The target is the arginine repressor of the Enterobacter cloacae complex.

Target sequence: MNPQLRPAPDAARTVSEMVVSVEHNSEFILIHTVAGYGRAVARILDYHQLPEILGVVAGSSIVWVAPRVVKRTALVHKQINYFTQNALIFTKNRLH

Starting nanobody, numbered sequentially along the chain: EVQLVESGGGLVQAGGSLRLSCVASGITLSDSFNAWYRQPPGNERDWVATILNDNTLYADSVKGRFTVSRDNAKNTLYLQMNSLEPEDTATYYCWDGRYRIWGQGTLVTVSS

Backbone model:
Amino acid sequence: MNPQLRPAPDAARTVSEMVVSVEHNSEFILIHTVAGYGRAVARILDYHQLPEILGVVAGSSIVWVAPRVVKRTALVHKQINYFTQNALIFTKNRLH
Amino acid sequence: EVQLVESGGGLVQAGGSLRLSCVASGITLSDSFNAWYRQPPGNERDWVATILNDNTLYADSVKGRFTVSRDNAKNTLYLQMNSLEPEDTATYYCWDGRYRIWGQGTLVTVSS
């Protein structure tokens, strides 16, 4: 296990705790989430907005991601994997 | 006013080094997703490197040669570029994900 992926108590937990897998087919990316966390993952992704993402659609346990440039889908997949492993879950810290 | 200002670009011989700076004003970089992009002449803007929570990720073409870092005390993002190649010639832009803003860019020209 990568020590950087092992979250500290509550304030340092990462999006990866809500993610089952991140896949692509060279045209779009699918994020499979823990049941019920699709919209939560999509909101966090939207908060950080990666320039290479055209848009996202969330279901209850899936997030569909459209790359801005289809030929760069593999790059966007790499960036999303990096994002899920490093972006913090901060819903408790942003209850305003 | 919120802005990012890049500097440090210039003309350098192949094999040389440059250090780019991106100074933020009106925002604090320390809790932001920050990245460097570059736009080669006549081409689209390409991703170079990202830093989030002190973790870094690099495009394959620059891995091992470029290093992204952030100095929170100076509110500045850096890109150390070593072993430069003519293919690294581009205008380099910094980006902040929280505020979704770009800098103006700084031109790097690598001559053979």

All the structures and changes in binding described here come from prediction, not experiment.

## Candidate 1: Asn53→Lys

Asn53→Lys, in the nanobody's CDR2, ranks lower than the starting design, which remains the reference. The asparagine hydrogen-bonds to the backbone of target Asn86, whereas the lysine variant has no reliably modelled binding position. A long, charged side chain probably cannot reproduce that short-range bond.

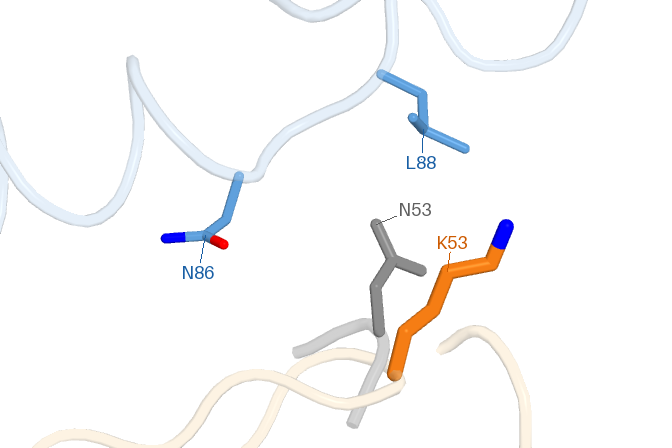
Asn53→Lys overlaid on the earlier pose near target Asn86 and Leu88, with the old side chain gray, the new one orange and target residues blue. Here and below, any dashes link polar atoms that lie close in one sampled model; a bond that most other predictions lack is treated as absent in the text.

## Candidate 2: Leu52→Gln and Thr56→Leu

Together, the CDR2 replacements Leu52→Gln and Thr56→Leu come out behind in the prediction. Leu52 lies against target Tyr82, Asn86 and Ala87, and its backbone hydrogen-bonds to Tyr82, a residue Thr56 only grazes. The variant's placement is uncertain. Putting a polar amide into leucine's packing site may be costly, but the two effects cannot be separated.

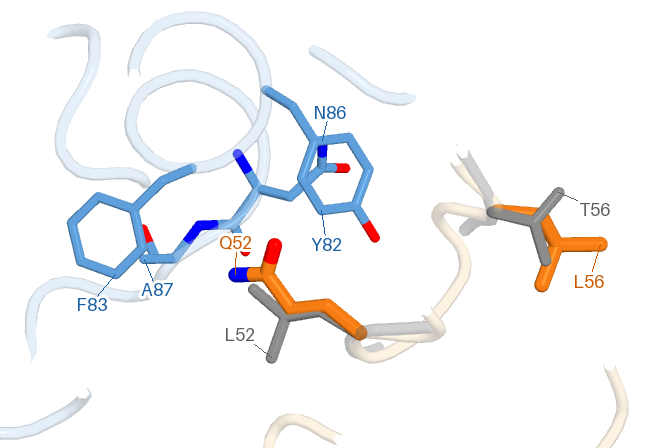
Leu52→Gln and Thr56→Leu overlaid on the earlier pose beside target Tyr82, Asn86 and Ala87.

## Candidate 3: Asn55→Leu

With Asn55→Leu in CDR2, the nanobody is expected to be a weaker binder. Asn55 rests against target Asn86 and hydrogen-bonds to it, while its backbone bonds to Tyr82. No dependable complex emerges with leucine, which is similar in size but lacks the amide, suggesting that polarity matters here.

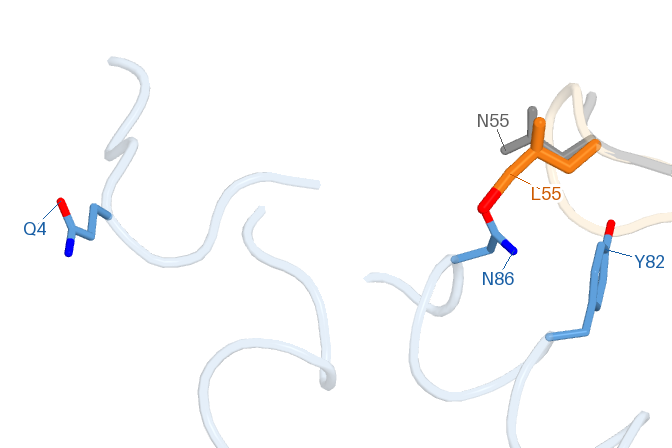
Asn55→Leu with target Tyr82 and Asn86.

## Candidate 4: Leu52→Val

Leu52→Val ranks lower, and the reference stands. The prediction cannot place this variant with confidence. Valine is still hydrophobic, but it is shorter and branches next to the backbone, so it may fall short of the surface leucine covers on target Tyr82, Asn86 and Ala87.

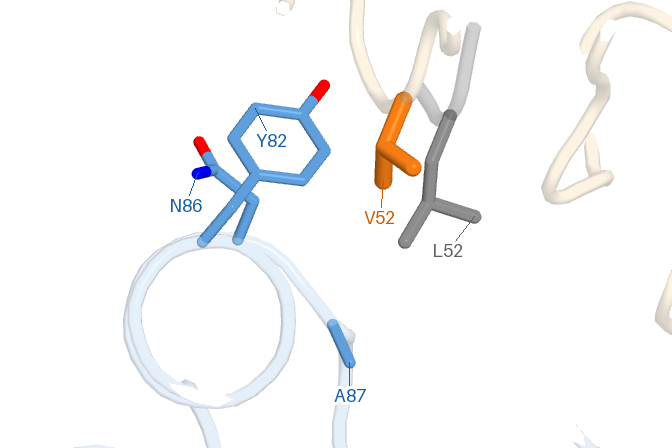
Leu52→Val with target Tyr82, Asn86 and Ala87.

## Candidate 5: Arg100→Tyr

In CDR3, Arg100→Tyr comes out behind in the prediction. The arginine lies along Gln49 in a target loop, and the tyrosine variant finds no convincing position. A rigid ring may follow this polar surface less well than a flexible chain does.

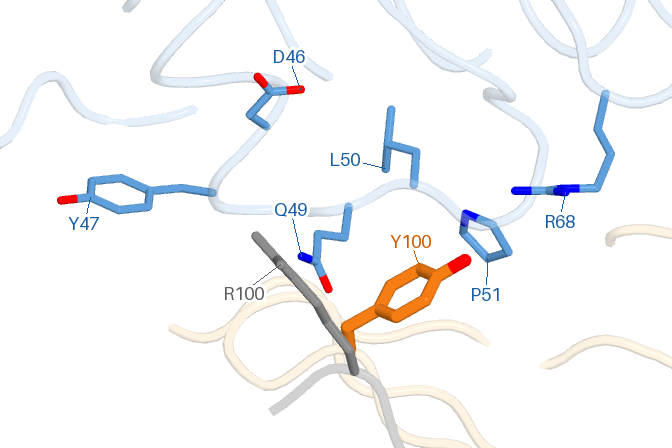
Arg100→Tyr near target Tyr47, Gln49 and Pro51.

## Candidate 6: Gly97→Leu

The CDR3 replacement Gly97→Leu is expected to give a weaker binder. Gly97 just brushes target Tyr47, His48 and Gln49, and with leucine the modelled arrangement becomes unreliable. Sparse contact need not mean spare room: glycine may permit a close approach, or a backbone turn, that leucine prevents.

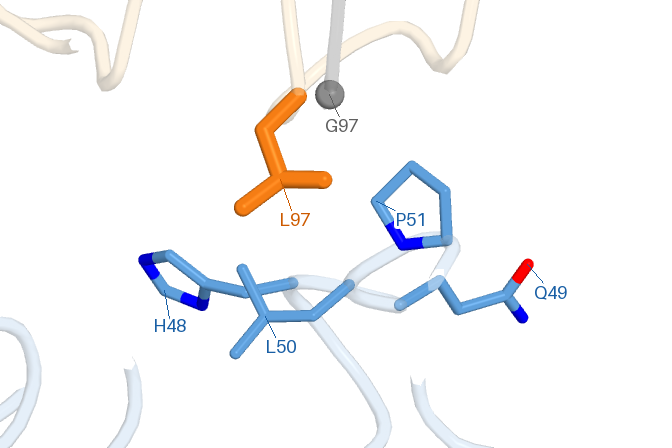
Gly97→Leu beside target His48, Gln49, Leu50 and Pro51.

## Candidate 7: Thr56→Pro

Thr56→Pro ranks far higher and becomes the new reference. Proline, like threonine, only skims target Tyr82, so its own contacts do not explain the gain. Nearby, however, binder Asn53 now packs against target Leu88. Proline restricts the backbone, and it plausibly holds CDR2 in a shape that suits this surface.

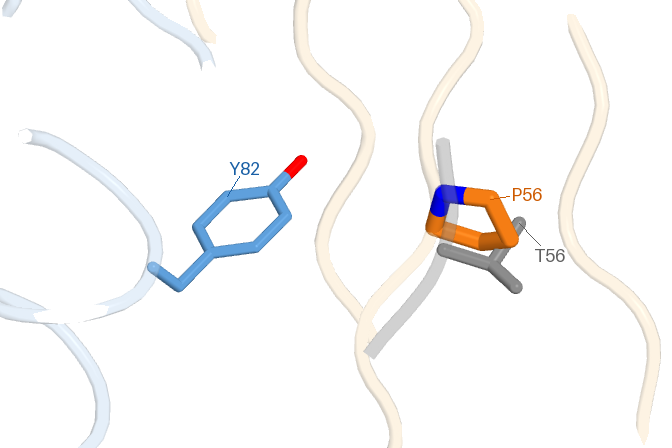
Thr56→Pro next to target Tyr82.

## Candidate 8: Leu52→Trp

Made on the Pro56 reference, Leu52→Trp ranks lower. The indole keeps leucine's contacts and adds target His48 and Phe83, while binder Arg100 gains a hydrogen bond to the Tyr47 backbone. But binder Asn53 leaves Leu88, and two CDR3 hydrogen bonds of the reference disappear: Trp95 to the target's Gln49 backbone and Arg98 to its Tyr47. The larger ring seems to win local packing at the expense of the wider fit.

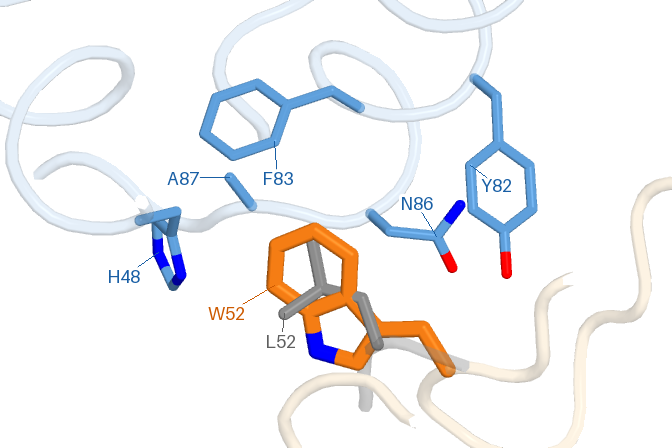
Leu52→Trp among target His48, Tyr82, Phe83, Asn86 and Ala87.

## Candidate 9: Ser32→Glu and Phe33→Gly

The CDR1 pair Ser32→Glu and Phe33→Gly falls far behind in the prediction. Where serine only grazes target His48, glutamate hydrogen-bonds to Tyr47 and forms a salt bridge with Lys92. Glycine, though, gives up phenylalanine's packing against His48 and Leu50.

Binder Thr50 and Leu52 pick up target Phe83, but Asn53 loses Leu88, and the hydrogen bonds from binder Arg45 to Arg72 and from Trp95 to Gln49 go. Lost hydrophobic cover may outweigh the new polar contacts, although neither replacement is tested alone.

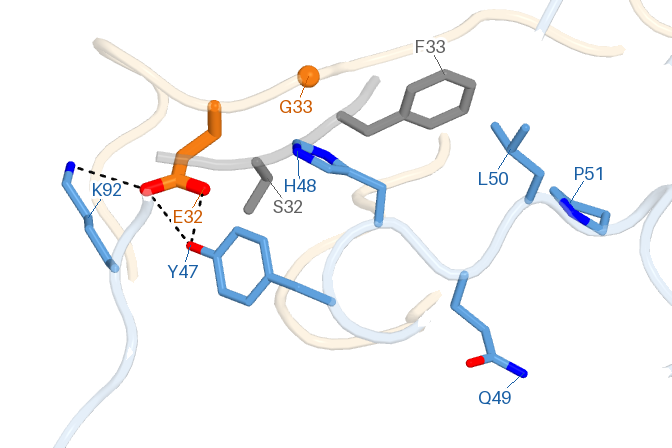
Ser32→Glu and Phe33→Gly with target Tyr47, His48, Leu50 and Lys92.

## Candidate 10: Arg98→Tyr

Arg98→Tyr, in CDR3, is expected to be a weaker binder than the reference. Arginine both packs against target Tyr47 and hydrogen-bonds to it. The new ring lies against target Arg94 instead, apparently a poor exchange for that double attachment.

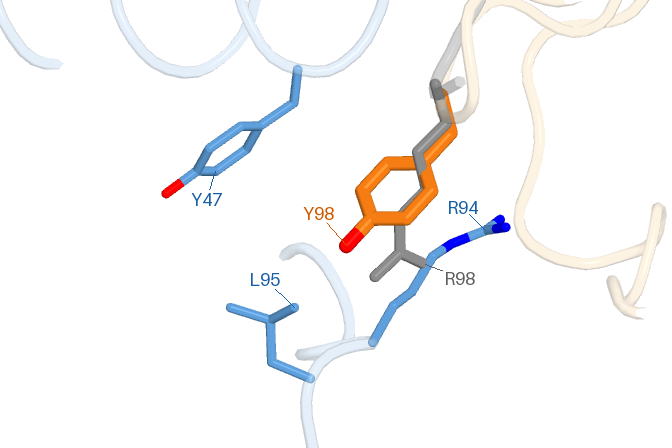
Arg98→Tyr with target Tyr47, Arg94 and Leu95.

## Candidate 11: Leu52→Val

Leu52→Val, this time alongside Pro56, ranks far lower. Valine retains the backbone hydrogen bond to target Tyr82 and the packing on Tyr82 and Asn86, but no longer reaches Ala87. Binder Asn53 also loses Leu88, and Trp95 its bond to Gln49. Since smaller and larger side chains both unsettle these same contacts, leucine's particular shape appears to matter.

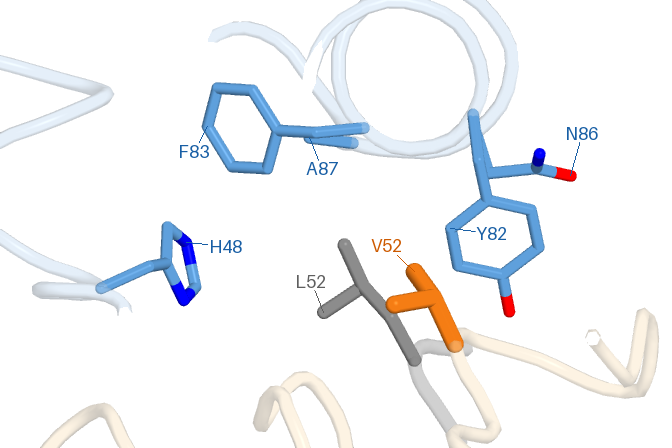
Leu52→Val with target Tyr82, Asn86 and Ala87 in view.

## Candidate 12: Leu57→Arg

The prediction puts Leu57→Arg, in CDR2, far behind the reference. Leucine packs against Lys78 and Tyr82 on a target helix, while the arginine variant cannot be positioned with any certainty. The likely trouble is that it disturbs nonpolar packing and brings a positive charge close to the lysine.

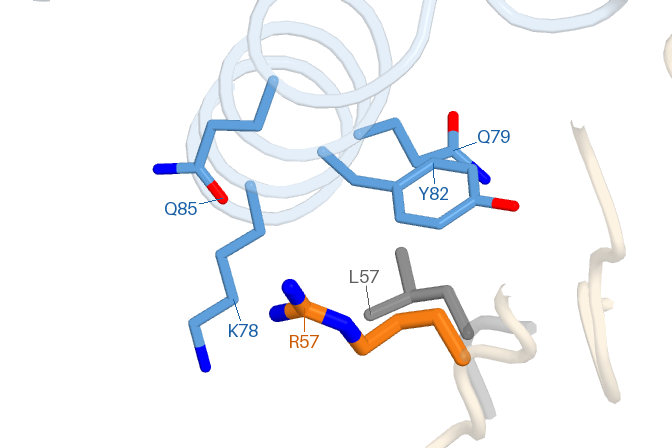
Leu57→Arg beside target Lys78, Gln79 and Tyr82.

## Candidate 13: Asn53→Tyr

Asn53→Tyr ranks lower and is not kept. Tyrosine preserves the contact with target Leu88 but loses the hydrogen bond to the Asn86 backbone. Taken with the lysine result, this suggests that the site prefers a compact hydrogen-bonding group to extra bulk.

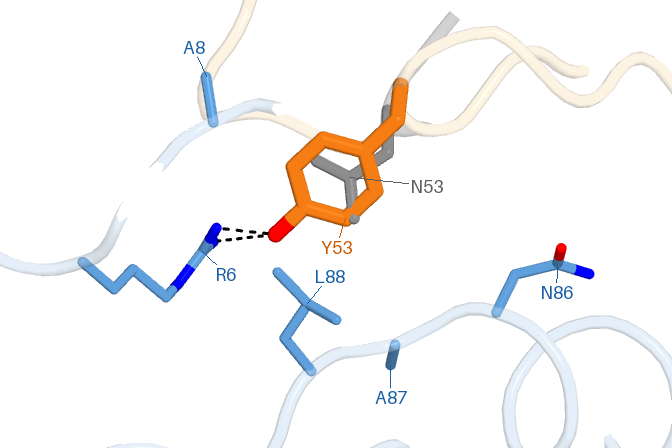
Asn53→Tyr with target Asn86, Ala87 and Leu88.

## Candidate 14: Phe33→Leu and Asn34→Thr

Phe33→Leu and Asn34→Thr, both in CDR1, come out ahead in the prediction and join Pro56 in the new reference. Leucine packs against target His48 and Leu50, as phenylalanine does, so this contact needs no aromatic ring. Neither residue at binder position 34 touches the target consistently.

The addition is in CDR3, where Gly97 makes a backbone-to-backbone hydrogen bond with target Gln49. The pair may let that loop settle closer, though the credit cannot go to either replacement alone.

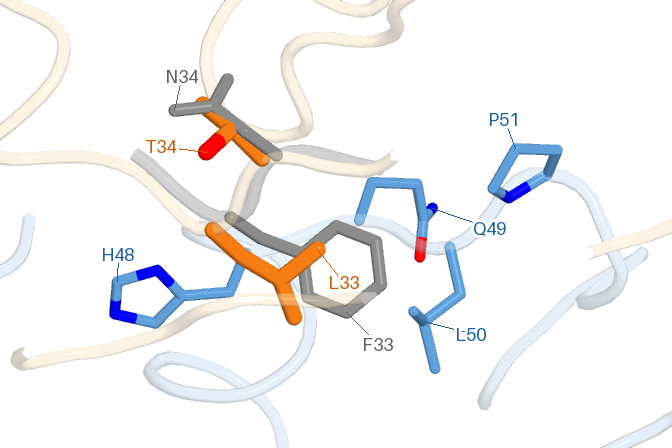
Phe33→Leu and Asn34→Thr near target His48, Gln49, Leu50 and Pro51.

## Candidate 15: Trp95→Val

With Trp95→Val in CDR3, the design is expected to be a much weaker binder than the new reference. Tryptophan packs against target Pro51 and hydrogen-bonds to the Gln49 backbone. Valine has no side-chain donor and hardly reaches the proline.

Binder Leu33 also loses His48, Gly97 its bond to Gln49, and Trp102 its contact with Pro51. New contacts from binder Arg98 to His48 and Arg100 to Gln49 do not compensate. The indole seems to organize this whole patch.

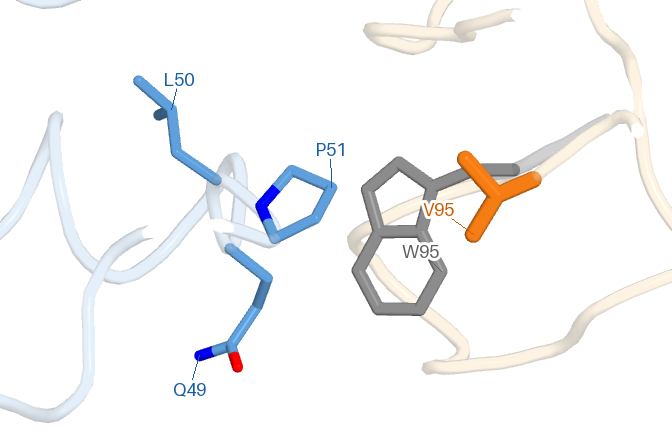
Trp95→Val with target Gln49, Leu50 and Pro51.

## Candidate 16: Thr50→Lys and Leu52→Met

Combining Thr50→Lys and Leu52→Met in CDR2 gives a design that ranks lower. Lysine trades threonine's packing on target Tyr82 for a salt bridge with Glu52 and a hydrogen bond to Gln79. Methionine keeps Asn86, Ala87 and the backbone bond to Tyr82, and adds His48, but it too stops packing on Tyr82.

Binder Leu57 shifts from target Lys78 to Gln79, Tyr58 loses its backbone bond to Lys78, and Asn53 leaves Leu88. The pair probably loosens CDR2's hold on the helix, with each replacement's share unresolved.

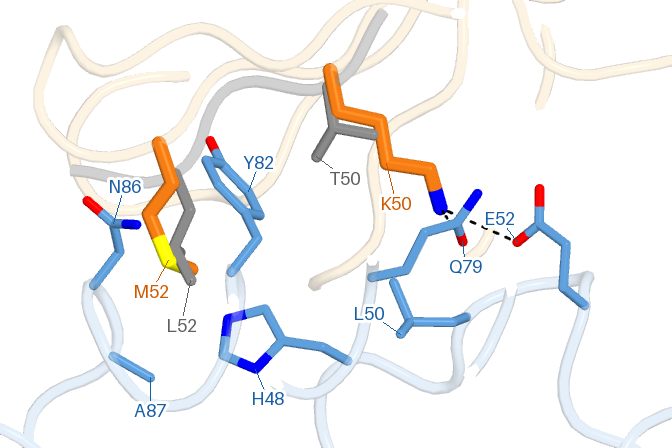
Thr50→Lys and Leu52→Met with target His48, Glu52, Gln79, Tyr82 and Asn86.

## The final design and the target's preferences

The best design is candidate 14, carrying Phe33→Leu, Asn34→Thr and Thr56→Pro. It ranks far higher than the start, and its interface is predicted with confidence.

Final sequence: EVQLVESGGGLVQAGGSLRLSCVASGITLSDSLTAWYRQPPGNERDWVATILNDNPLYADSVKGRFTVSRDNAKNTLYLQMNSLEPEDTATYYCWDGRYRIWGQGTLVTVSS

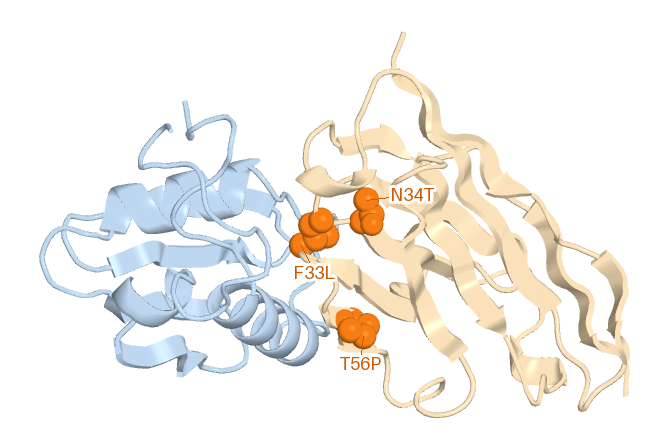
The final complex, with the target pale blue, the binder pale orange and the side chains that differ from the start as orange spheres.

Along the target's Lys78 to Leu88 stretch, the predictions favor a closely fitted CDR2. That means leucines at binder positions 52 and 57 against Tyr82, with Thr50 beside them, and asparagines at 53 and 55 to hydrogen-bond with Asn86. Proline at 56 appears to help through loop shape.

At the target's Tyr47 to Pro51 segment, they favor Trp95 for both packing and hydrogen bonding, glycine at 97, arginines at 98 and 100, and a hydrophobic residue such as leucine at 33, here paired with Thr34.

Other modelled contacts are never varied, so their importance is untested. Binder Asp31 pairs with target Lys92, Glu44 and Asp46 with Arg72, and Asp60 with Lys78. Binder Tyr37 meets Pro51 and Glu52, Trp47 meets Leu75, and Trp102 meets Pro51.

The predictions argue against resizing binder Leu52, adding positive charge at 57, crowding position 97, or removing the asparagine amides or the Trp95 indole. Extra packing and new salt bridges do not pay off in the candidates that also lose the existing hold on these two regions.